Substitutions in a minibinder against an ArsR family regulator

The target is an ArsR family DNA-binding transcriptional regulator from Streptosporangiales.

Target sequence: MVTGRTFEALAHERRRQVLRILRTHDQLSAGEIAAHLSISRPTLSGHLNVLKDADLIVGERDGTTIWYRLNTSVMEDVLYLVFDLMSKEHTAVTRVEPLPCDRGASVPEAV

Starting minibinder sequence: SRYWKKTLIRFKENLKIIERLIEVLKELGNKKLVKLVKKAKKAAEKNDVKEFEKLMKKIGKEAKKDPDIQIMIDTLKIFLEPQ

Here is the predicted structure of the unmutated complex.
């Protein structure tokens, strides 16, 4: 489900980089993602939590390792959400019909 | 390249989304990006992979000038990225 939390998750460049790496590599562990982005694991852990909370990635536990992958089922909805939030001309229309999928963007975000 | 050929194919499969992007860029007044995206659309329709790649790279470079536009374009690129 795409919400205002989703847009906030995408607003940070490092989180967009995580999504791109997961798109191109199917799935990766936290260590592998950190290596690709040249960032520390503690820094990455915060980003992964935000992305998981926004339903943009899925973590699957296999023993002691969590494998992360992109949640591809929501990507089209995410695109339309981002495009619509950037649109200035349709602010009044968007206000009248806030995201028919859900109330995730019920708080008007100064995005 | 095989990457850009696959990306071009996904671009063509999702022209509805590309048209929405063009509409939003027009509303934002970014005439340069409107022109670039329209040219990328024409290149994709002609299967001109080399020109399409060139235009997509220009789009990415231009998008970096505005953080909000960069979010839109980066998200599109994630969606279009081949596996």
């Amino acid at each position: 489900m795409v919400t205002g939390r989703t847009f906030e998750a995408l607003a940070h460049e490092r989180r967009r980089q995580v999504l791109r790496i997961l798109r191109t590599h199917d799935q990766l562990s936290a260590g592998e993602i950190a290596a690709h982005l040249s960032i520390s694991r503690p820094t990455l852990s915060g980003h992964l939590n935000v992305l998981k909370d926004a339903d943009l990635i899925v973590g699957e536990r296999d023993g002691t390792t969590i494998w992360y992958r992109l949640n591809t089922s929501v990507m089209e909805d995410v695109l339309y959400l981002v495009f619509d939030l950037m649109s200035k001309e349709h602010t009044a229309v968007t206000r009248v019909e806030p995201l028919p999928c859900d109330r995730g963007a019920s708080v008007p975000e100064a995005v | 390249s095989r990457y850009w050929k696959k990306t071009l194919i996904r671009f063509k499969e999702n022209l509805k989304i590309i048209e929405r992007l063009i509409e939003v860029l027009k509303e934002l007044g970014n005439k340069k990006l409107v022109k670039l995206v329209k040219k990328a659309k024409k290149a994709a329709e002609k299967n001109d992979v080399k020109e399409f790649e060139k235009l997509m790279k220009k789009i990415g470079k231009e998008a970096k000038k505005d953080p909000d536009i960069q979010i839109m374009i980066d998200t599109l690129k994630i969606f279009l990225e081949p596996q």

Every structure and binding outcome described here is a computational prediction, not a measurement.

Within the binder, aspartate in place of Phe79 greatly decreases predicted affinity. In the parent, the best design so far, this ring lies against the target's Met75, Glu76 and Leu79. The mutant has no reliable pose, probably because a small acid suits neither the nonpolar pair nor the glutamate.

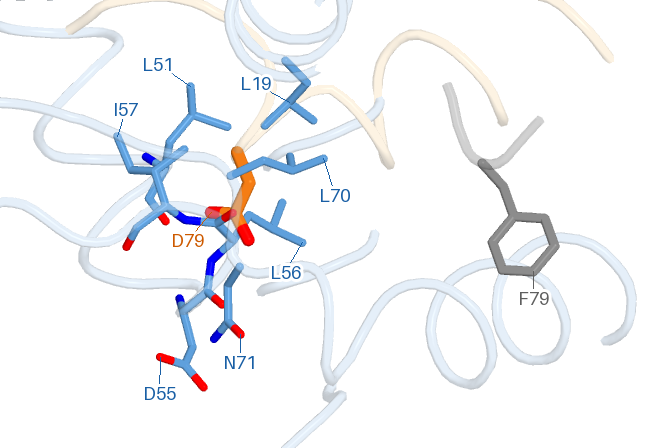
Aspartate in place of Phe79, overlaid on the parent's pose, with the old side chain gray, the new one orange and target residues including Leu19, Leu51 and Leu70 blue. Only one of the repeated predictions is pictured each time, with dashes for its possible hydrogen bonds; the text goes by what most predictions agree on, which may be fewer bonds.

Proline in place of Glu81 renders the binder far less potent in the prediction. This loop glutamate forms a salt bridge with the target's Arg20, touches its Arg23 and Thr24, and makes a backbone hydrogen bond to Arg23. Proline removes the charge and constrains the backbone, and either might explain why the mutant cannot be placed with confidence.

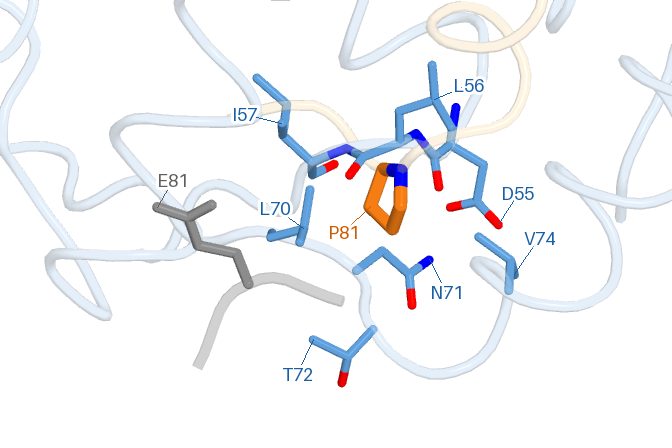
Proline in place of Glu81, overlaid on the parent's pose, with target Asp55, Leu56 and Leu70.

With leucine in place of Ile78 and glycine in place of Phe79, modelled binding deteriorates sharply, and no dependable pose emerges. The parent's Ile78 rests on target Leu19, Arg20 and Met75, and its backbone hydrogen-bonds to Arg23. Losing the ring to helix-weakening glycine looks the harsher change, but the two effects cannot be separated.

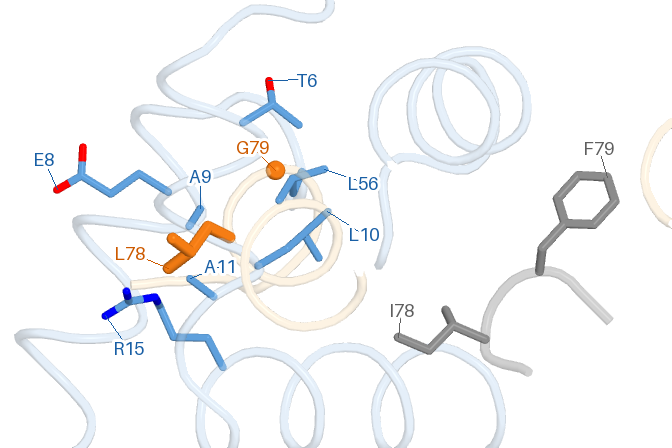
Leucine in place of Ile78 and glycine in place of Phe79, overlaid on the parent's pose, with target Leu10, Ala11 and Arg15.

For the mutant with lysine in place of Pro82, computed affinity falls steeply and the pose becomes uncertain. The proline only grazes target Arg23 and Thr24, so lost contacts explain little. It may shape the binder's loop, or lysine may be repelled by the nearby target arginines.

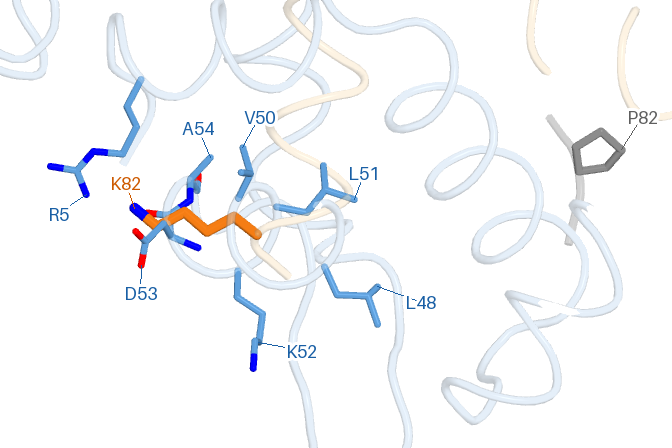
Lysine in place of Pro82, overlaid on the parent's pose, with target Leu51, Lys52 and Asp53.

If arginine goes in place of Ile17 and glutamate in place of Asp74, the parent is expected to be much the better binder. Its Ile17 nestles among target Glu76, Leu79, Tyr80 and Phe83, while Asp74 forms a salt bridge with target Arg16. The mutant lacks a credible pose. A charge in that largely nonpolar patch is a plausible cause, though the longer acid may contribute.

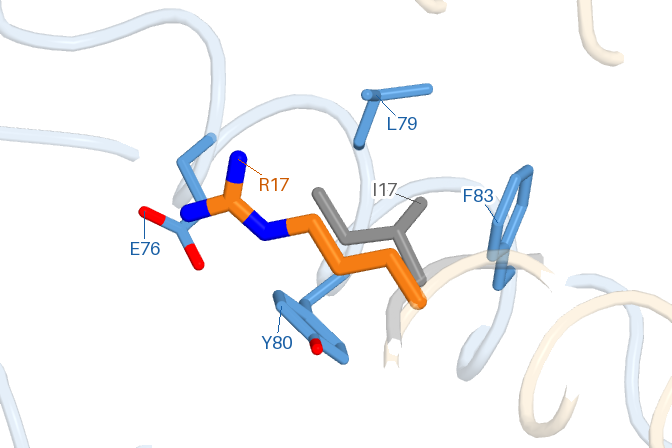
Arginine in place of Ile17, overlaid on the parent's pose, with target Glu76, Leu79, Tyr80 and Phe83.

Phenylalanine in place of Ile17, together with asparagine in place of Asp74, greatly decreases predicted affinity and leaves the binding mode unresolved. The ring may be too bulky for the isoleucine's site, and a neutral amide cannot keep the salt bridge to target Arg16. Either could be responsible.

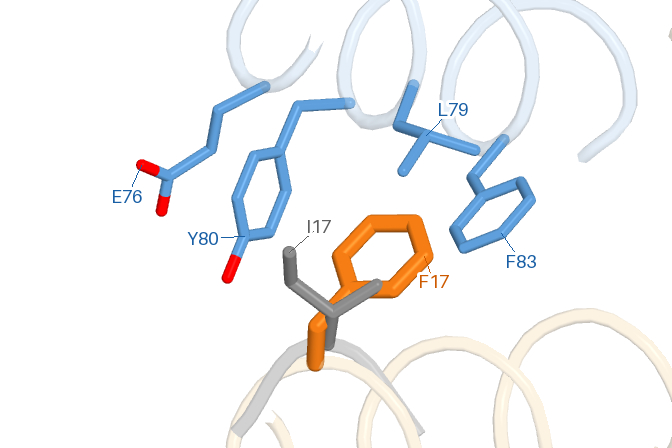
Phenylalanine in place of Ile17, overlaid on the parent's pose, with target Leu79, Tyr80 and Phe83.

Glutamine in place of Asp74 and valine in place of Glu81 render the binder far less potent in the model, with no trustworthy pose. Together they remove the acids that pair with target Arg16 and Arg20. This suggests that the basic patch favors some negative charge, without showing which acid matters.

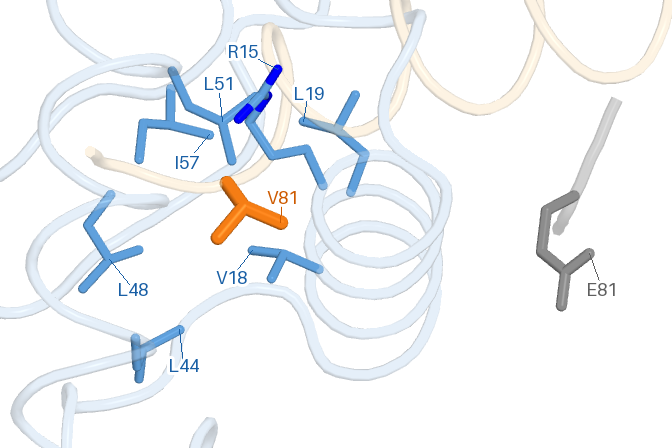
Valine in place of Glu81, overlaid on the parent's pose, with target Arg15, Val18 and Leu19.

With serine in place of Glu27, predicted binding deteriorates versus the parent. The glutamate hydrogen-bonds to target Ser87. Serine may be too short to span that gap, although the mutant's pose is too uncertain to tell.

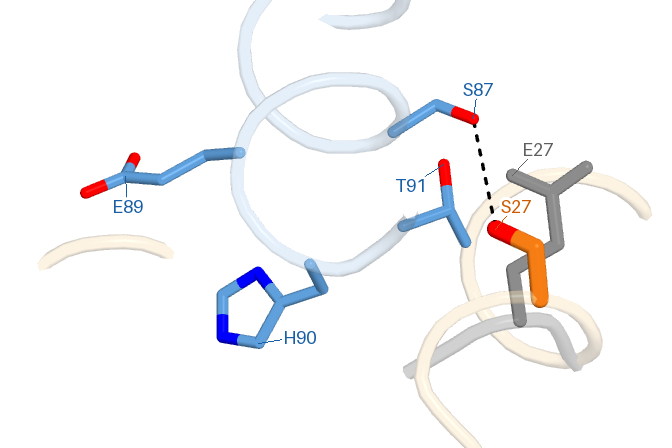
Serine in place of Glu27, with target Ser87, Glu89 and His90.

For the mutant with aspartate in place of Glu27 and leucine in place of Glu81, expected affinity drops heavily, and no convincing complex forms. Aspartate shortens the reach toward target Ser87, while leucine gives up the salt bridge to target Arg20. Their shares of the loss are unknown.

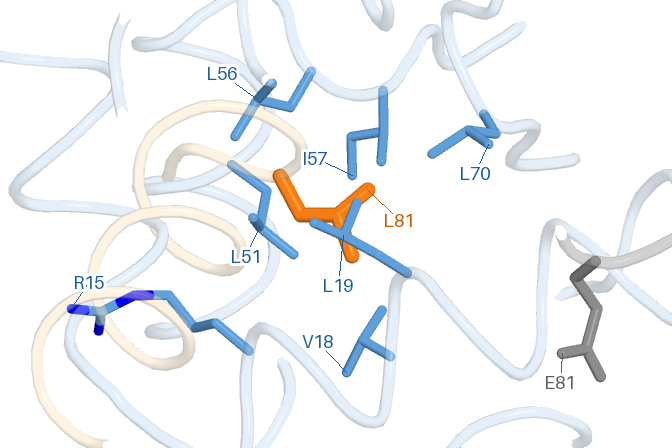
Leucine in place of Glu81, overlaid on the parent's pose, with target Arg15, Leu19 and Leu51.

If leucine goes in place of Thr75, the parent is predicted to be outperformed by a wide margin. Threonine touches target Leu79, whereas leucine reaches target Leu10 and Val82. The larger nonpolar side chain probably fills this hydrophobic surface better, and it also favors a helix. The binder's Ile78 gains contact with target Arg23, while its Met72 and Leu76 ease away from target Val82 and Leu79, respectively. This mutant becomes the parent.

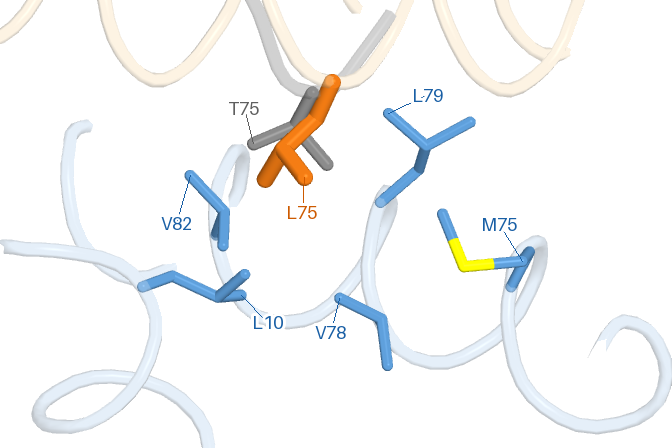
Leucine in place of Thr75, with target Leu10, Val78, Leu79 and Val82.

Within the new parent, valine in place of Ile17 decreases computed affinity. Valine meets the same target residues, Glu76, Leu79, Tyr80 and Phe83, so the list of partners does not explain the loss. Being one carbon smaller, it may fill the site less snugly. Isoleucine stays.

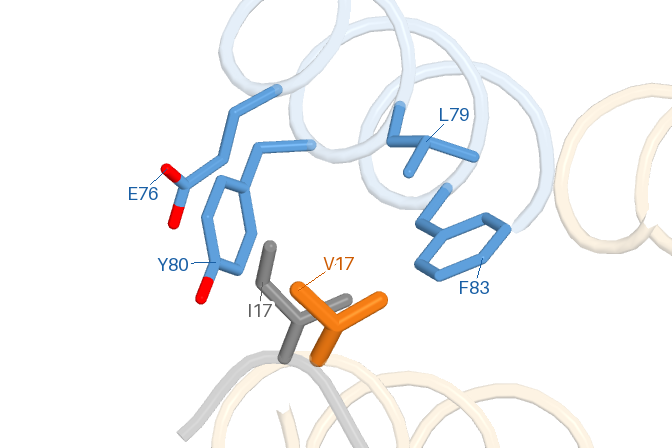
Valine in place of Ile17, with target Glu76, Leu79, Tyr80 and Phe83.

Threonine in place of Leu21 and arginine in place of Phe79 render the binder much less potent in the prediction, with no settled pose. Both put polar groups where the parent makes nonpolar contacts, Leu21 with target Phe83 and Phe79 with target Met75 and Leu79. The result fits the earlier losses at position 79 but does not isolate it.

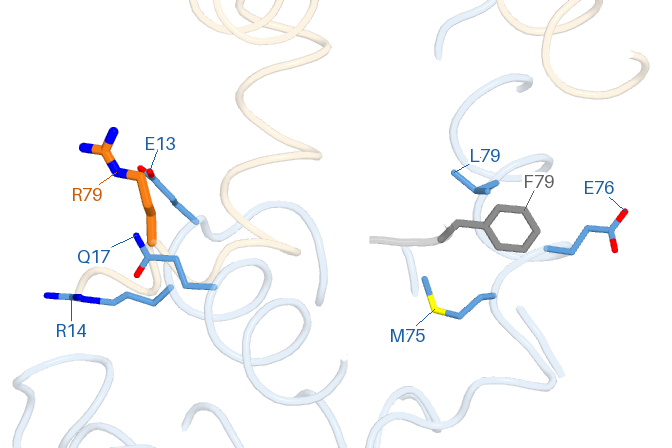
Arginine in place of Phe79, overlaid on the parent's pose, with target Met75, Glu76 and Leu79.

With leucine in place of Glu81 as the only substitution, modelled binding holds about steady. In this parent the glutamate hydrogen-bonds to target Thr24 and lacks its earlier salt bridge. Leucine gives up the Thr24 bond but keeps both the packing and the backbone bond with target Arg23. The binder's Leu28 gains contact with target His90, and Phe79 gains a backbone bond to Arg23. The acid seems dispensable here, but the parent is kept.

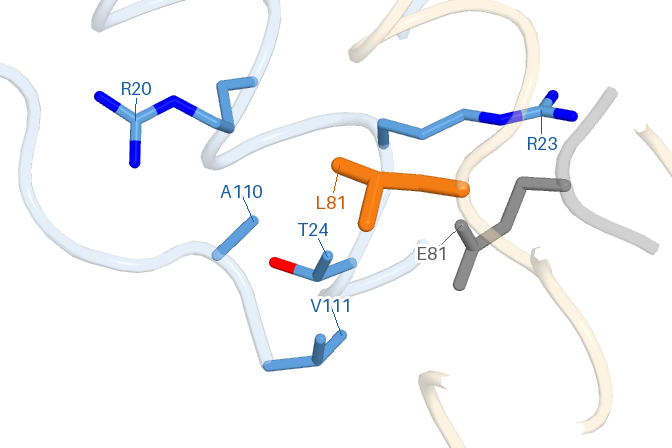
Leucine in place of Glu81, with target Arg20, Arg23 and Thr24.

For the mutant with phenylalanine in place of Leu76 and isoleucine in place of Lys77, predicted affinity increases. The ring lies on target Leu79, which the leucine only brushed. Isoleucine hardly contacts target Arg20 but removes a positive charge from beside it. Better packing and less repulsion could both contribute. The binder's Ile71, Met72 and Leu75 also gain contacts with target Leu10, Val82 and Leu79, respectively, while Ile78 loses target Leu19 and Glu81 stops packing on Arg23. Both substitutions are carried forward.

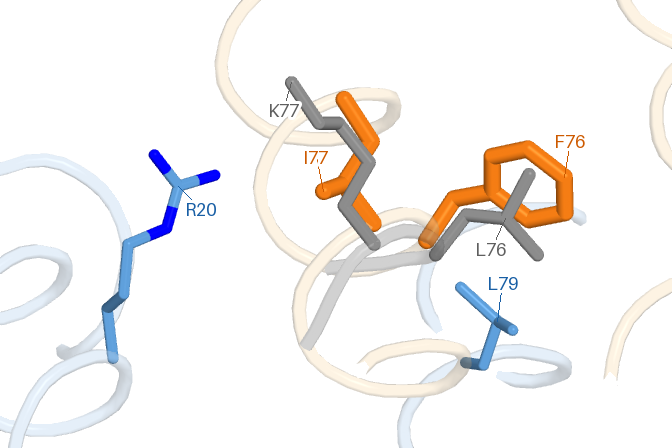
Phenylalanine in place of Leu76 and isoleucine in place of Lys77, with target Arg20 and Leu79.

If glutamine goes in place of Phe76, the parent is expected to remain by far the better binder. The mutant finds no reliable pose. A polar amide is presumably a poor partner for target Leu79, compared with either phenylalanine or the earlier leucine.

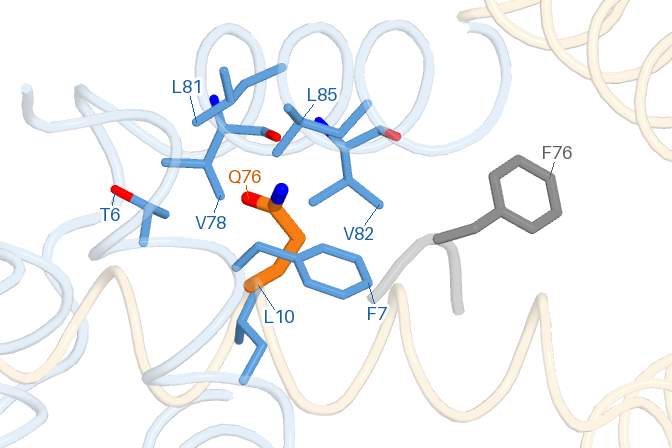
Glutamine in place of Phe76, overlaid on the parent's pose, with target Phe7, Leu10 and Val82.

Phenylalanine in place of Leu21, combined with histidine in place of Glu27, decreases predicted affinity. The new phenylalanine still meets target Phe83. Histidine keeps the parent's backbone hydrogen bond to target His90 but loses the bond to Ser87. Elsewhere, the binder's Asp68 leaves target Met86, Phe79 loses its backbone bond to Arg23, and Glu81 shifts its packing from target Arg20 to Arg23. The missing Ser87 bond may matter, but so may the bulk at position 21.

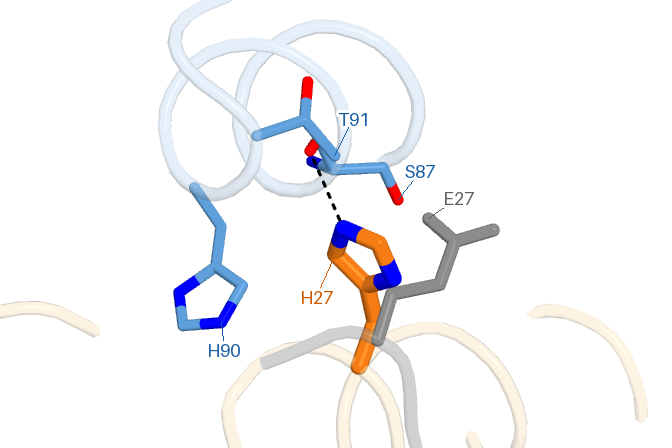
Histidine in place of Glu27, with target Ser87, His90 and Thr91.

Phenylalanine in place of Tyr3 and alanine in place of Leu21 leave the binder about as potent in the model. Phe3 touches target Thr24, where tyrosine had no lasting contact, and alanine still reaches target Phe83, though the binder's Phe76 slips off Leu79. Gains and losses may cancel, or both positions may be tolerant. Neither substitution is kept.

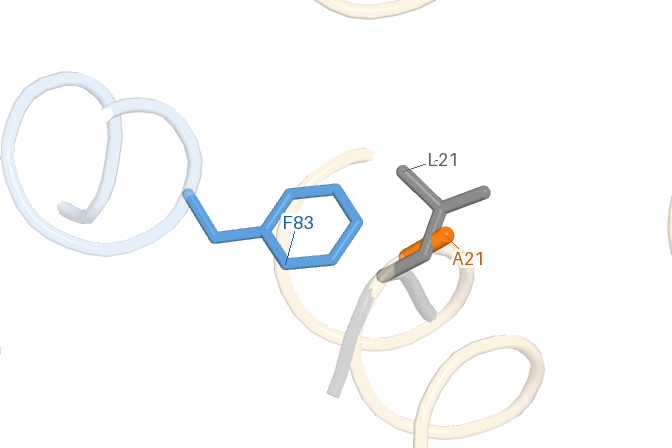
Alanine in place of Leu21, with target Phe83.

With glutamine in place of Glu27, computed binding is essentially level with the parent, which stays. Glutamine preserves the hydrogen bond to target Ser87 and the backbone bond to His90. Set beside the serine result, this suggests that reach and hydrogen bonding matter more here than charge.

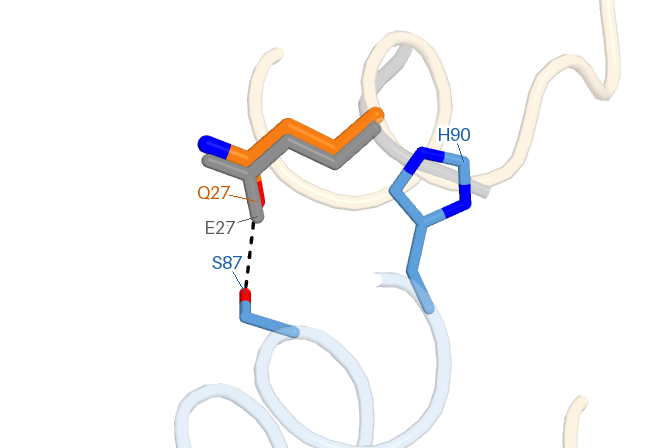
Glutamine in place of Glu27, with target Ser87 and His90.

For the mutant with leucine in place of Ile71 and asparagine in place of Ile78, expected affinity falls sharply and the pose is indeterminate. The parent's Ile71 fits among target Phe7, Leu10, Ala11 and Arg16, while Ile78 lies along target Arg20 and Arg23. Altered branching at one site or added polarity at the other could spoil that packing.

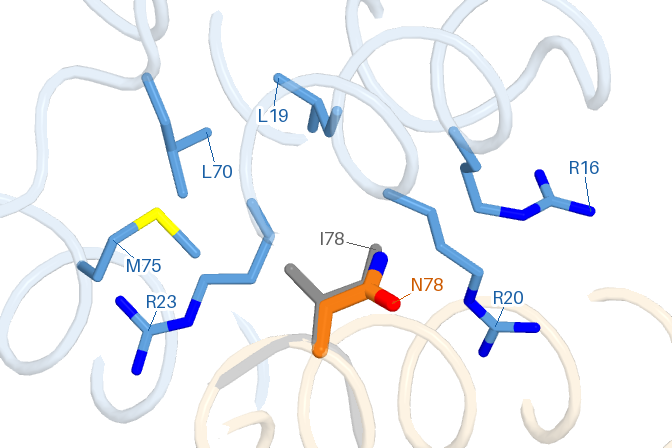
Asparagine in place of Ile78, overlaid on the parent's pose, with target Arg16, Leu19, Arg20 and Arg23.

The best design overall carries leucine in place of Thr75, phenylalanine in place of Leu76 and isoleucine in place of Lys77. It has a confidently modelled interface and is predicted to bind far better than the starting design.

Final sequence: SRYWKKTLIRFKENLKIIERLIEVLKELGNKKLVKLVKKAKKAAEKNDVKEFEKLMKKIGKEAKKDPDIQIMIDLFIIFLEPQ

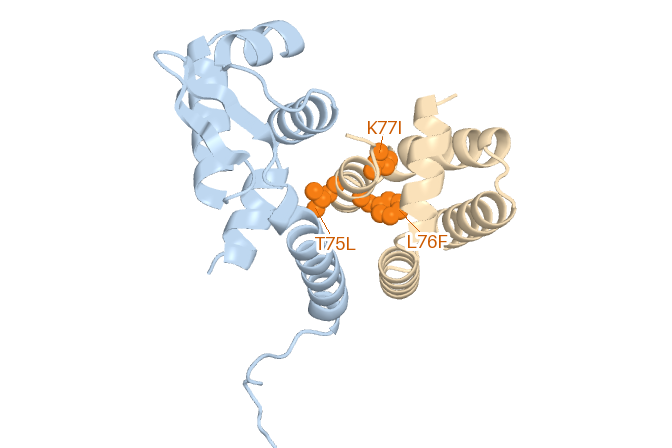
The whole final complex, with the target pale blue, the binder pale orange and the side chains that differ from the start as orange spheres.

The predictions favor a nonpolar face on the binder's fifth helix. The clearest preference is for leucine at position 75, against target Leu10, Val78, Leu79 and Val82. Beside it, Phe76 and Phe79 cover target Leu79, Ile71 meets target Phe7 and Ala11, and Met72 meets target Val82, Phe83 and Met86. On the binder's second helix, position 17 favors isoleucine against target Tyr80 and Phe83, and position 27 favors glutamate or glutamine, long enough to hydrogen-bond to Ser87. The binder's Arg20, never varied, pairs with target Asp84.

Along the target's Arg16, Arg20 and Arg23, the favored design offers Asp74, an uncharged residue at 77, Ile78, backbone hydrogen bonds and a loop that retains Pro82. The evidence for positions 71, 74, 77 and 78 comes only from paired substitutions. Position 81 accepts leucine in at least one background. The predictions disfavor polar or charged side chains at binder positions 76 and 79, shorter ones at 17 and 27, proline at 81 and lysine at 82.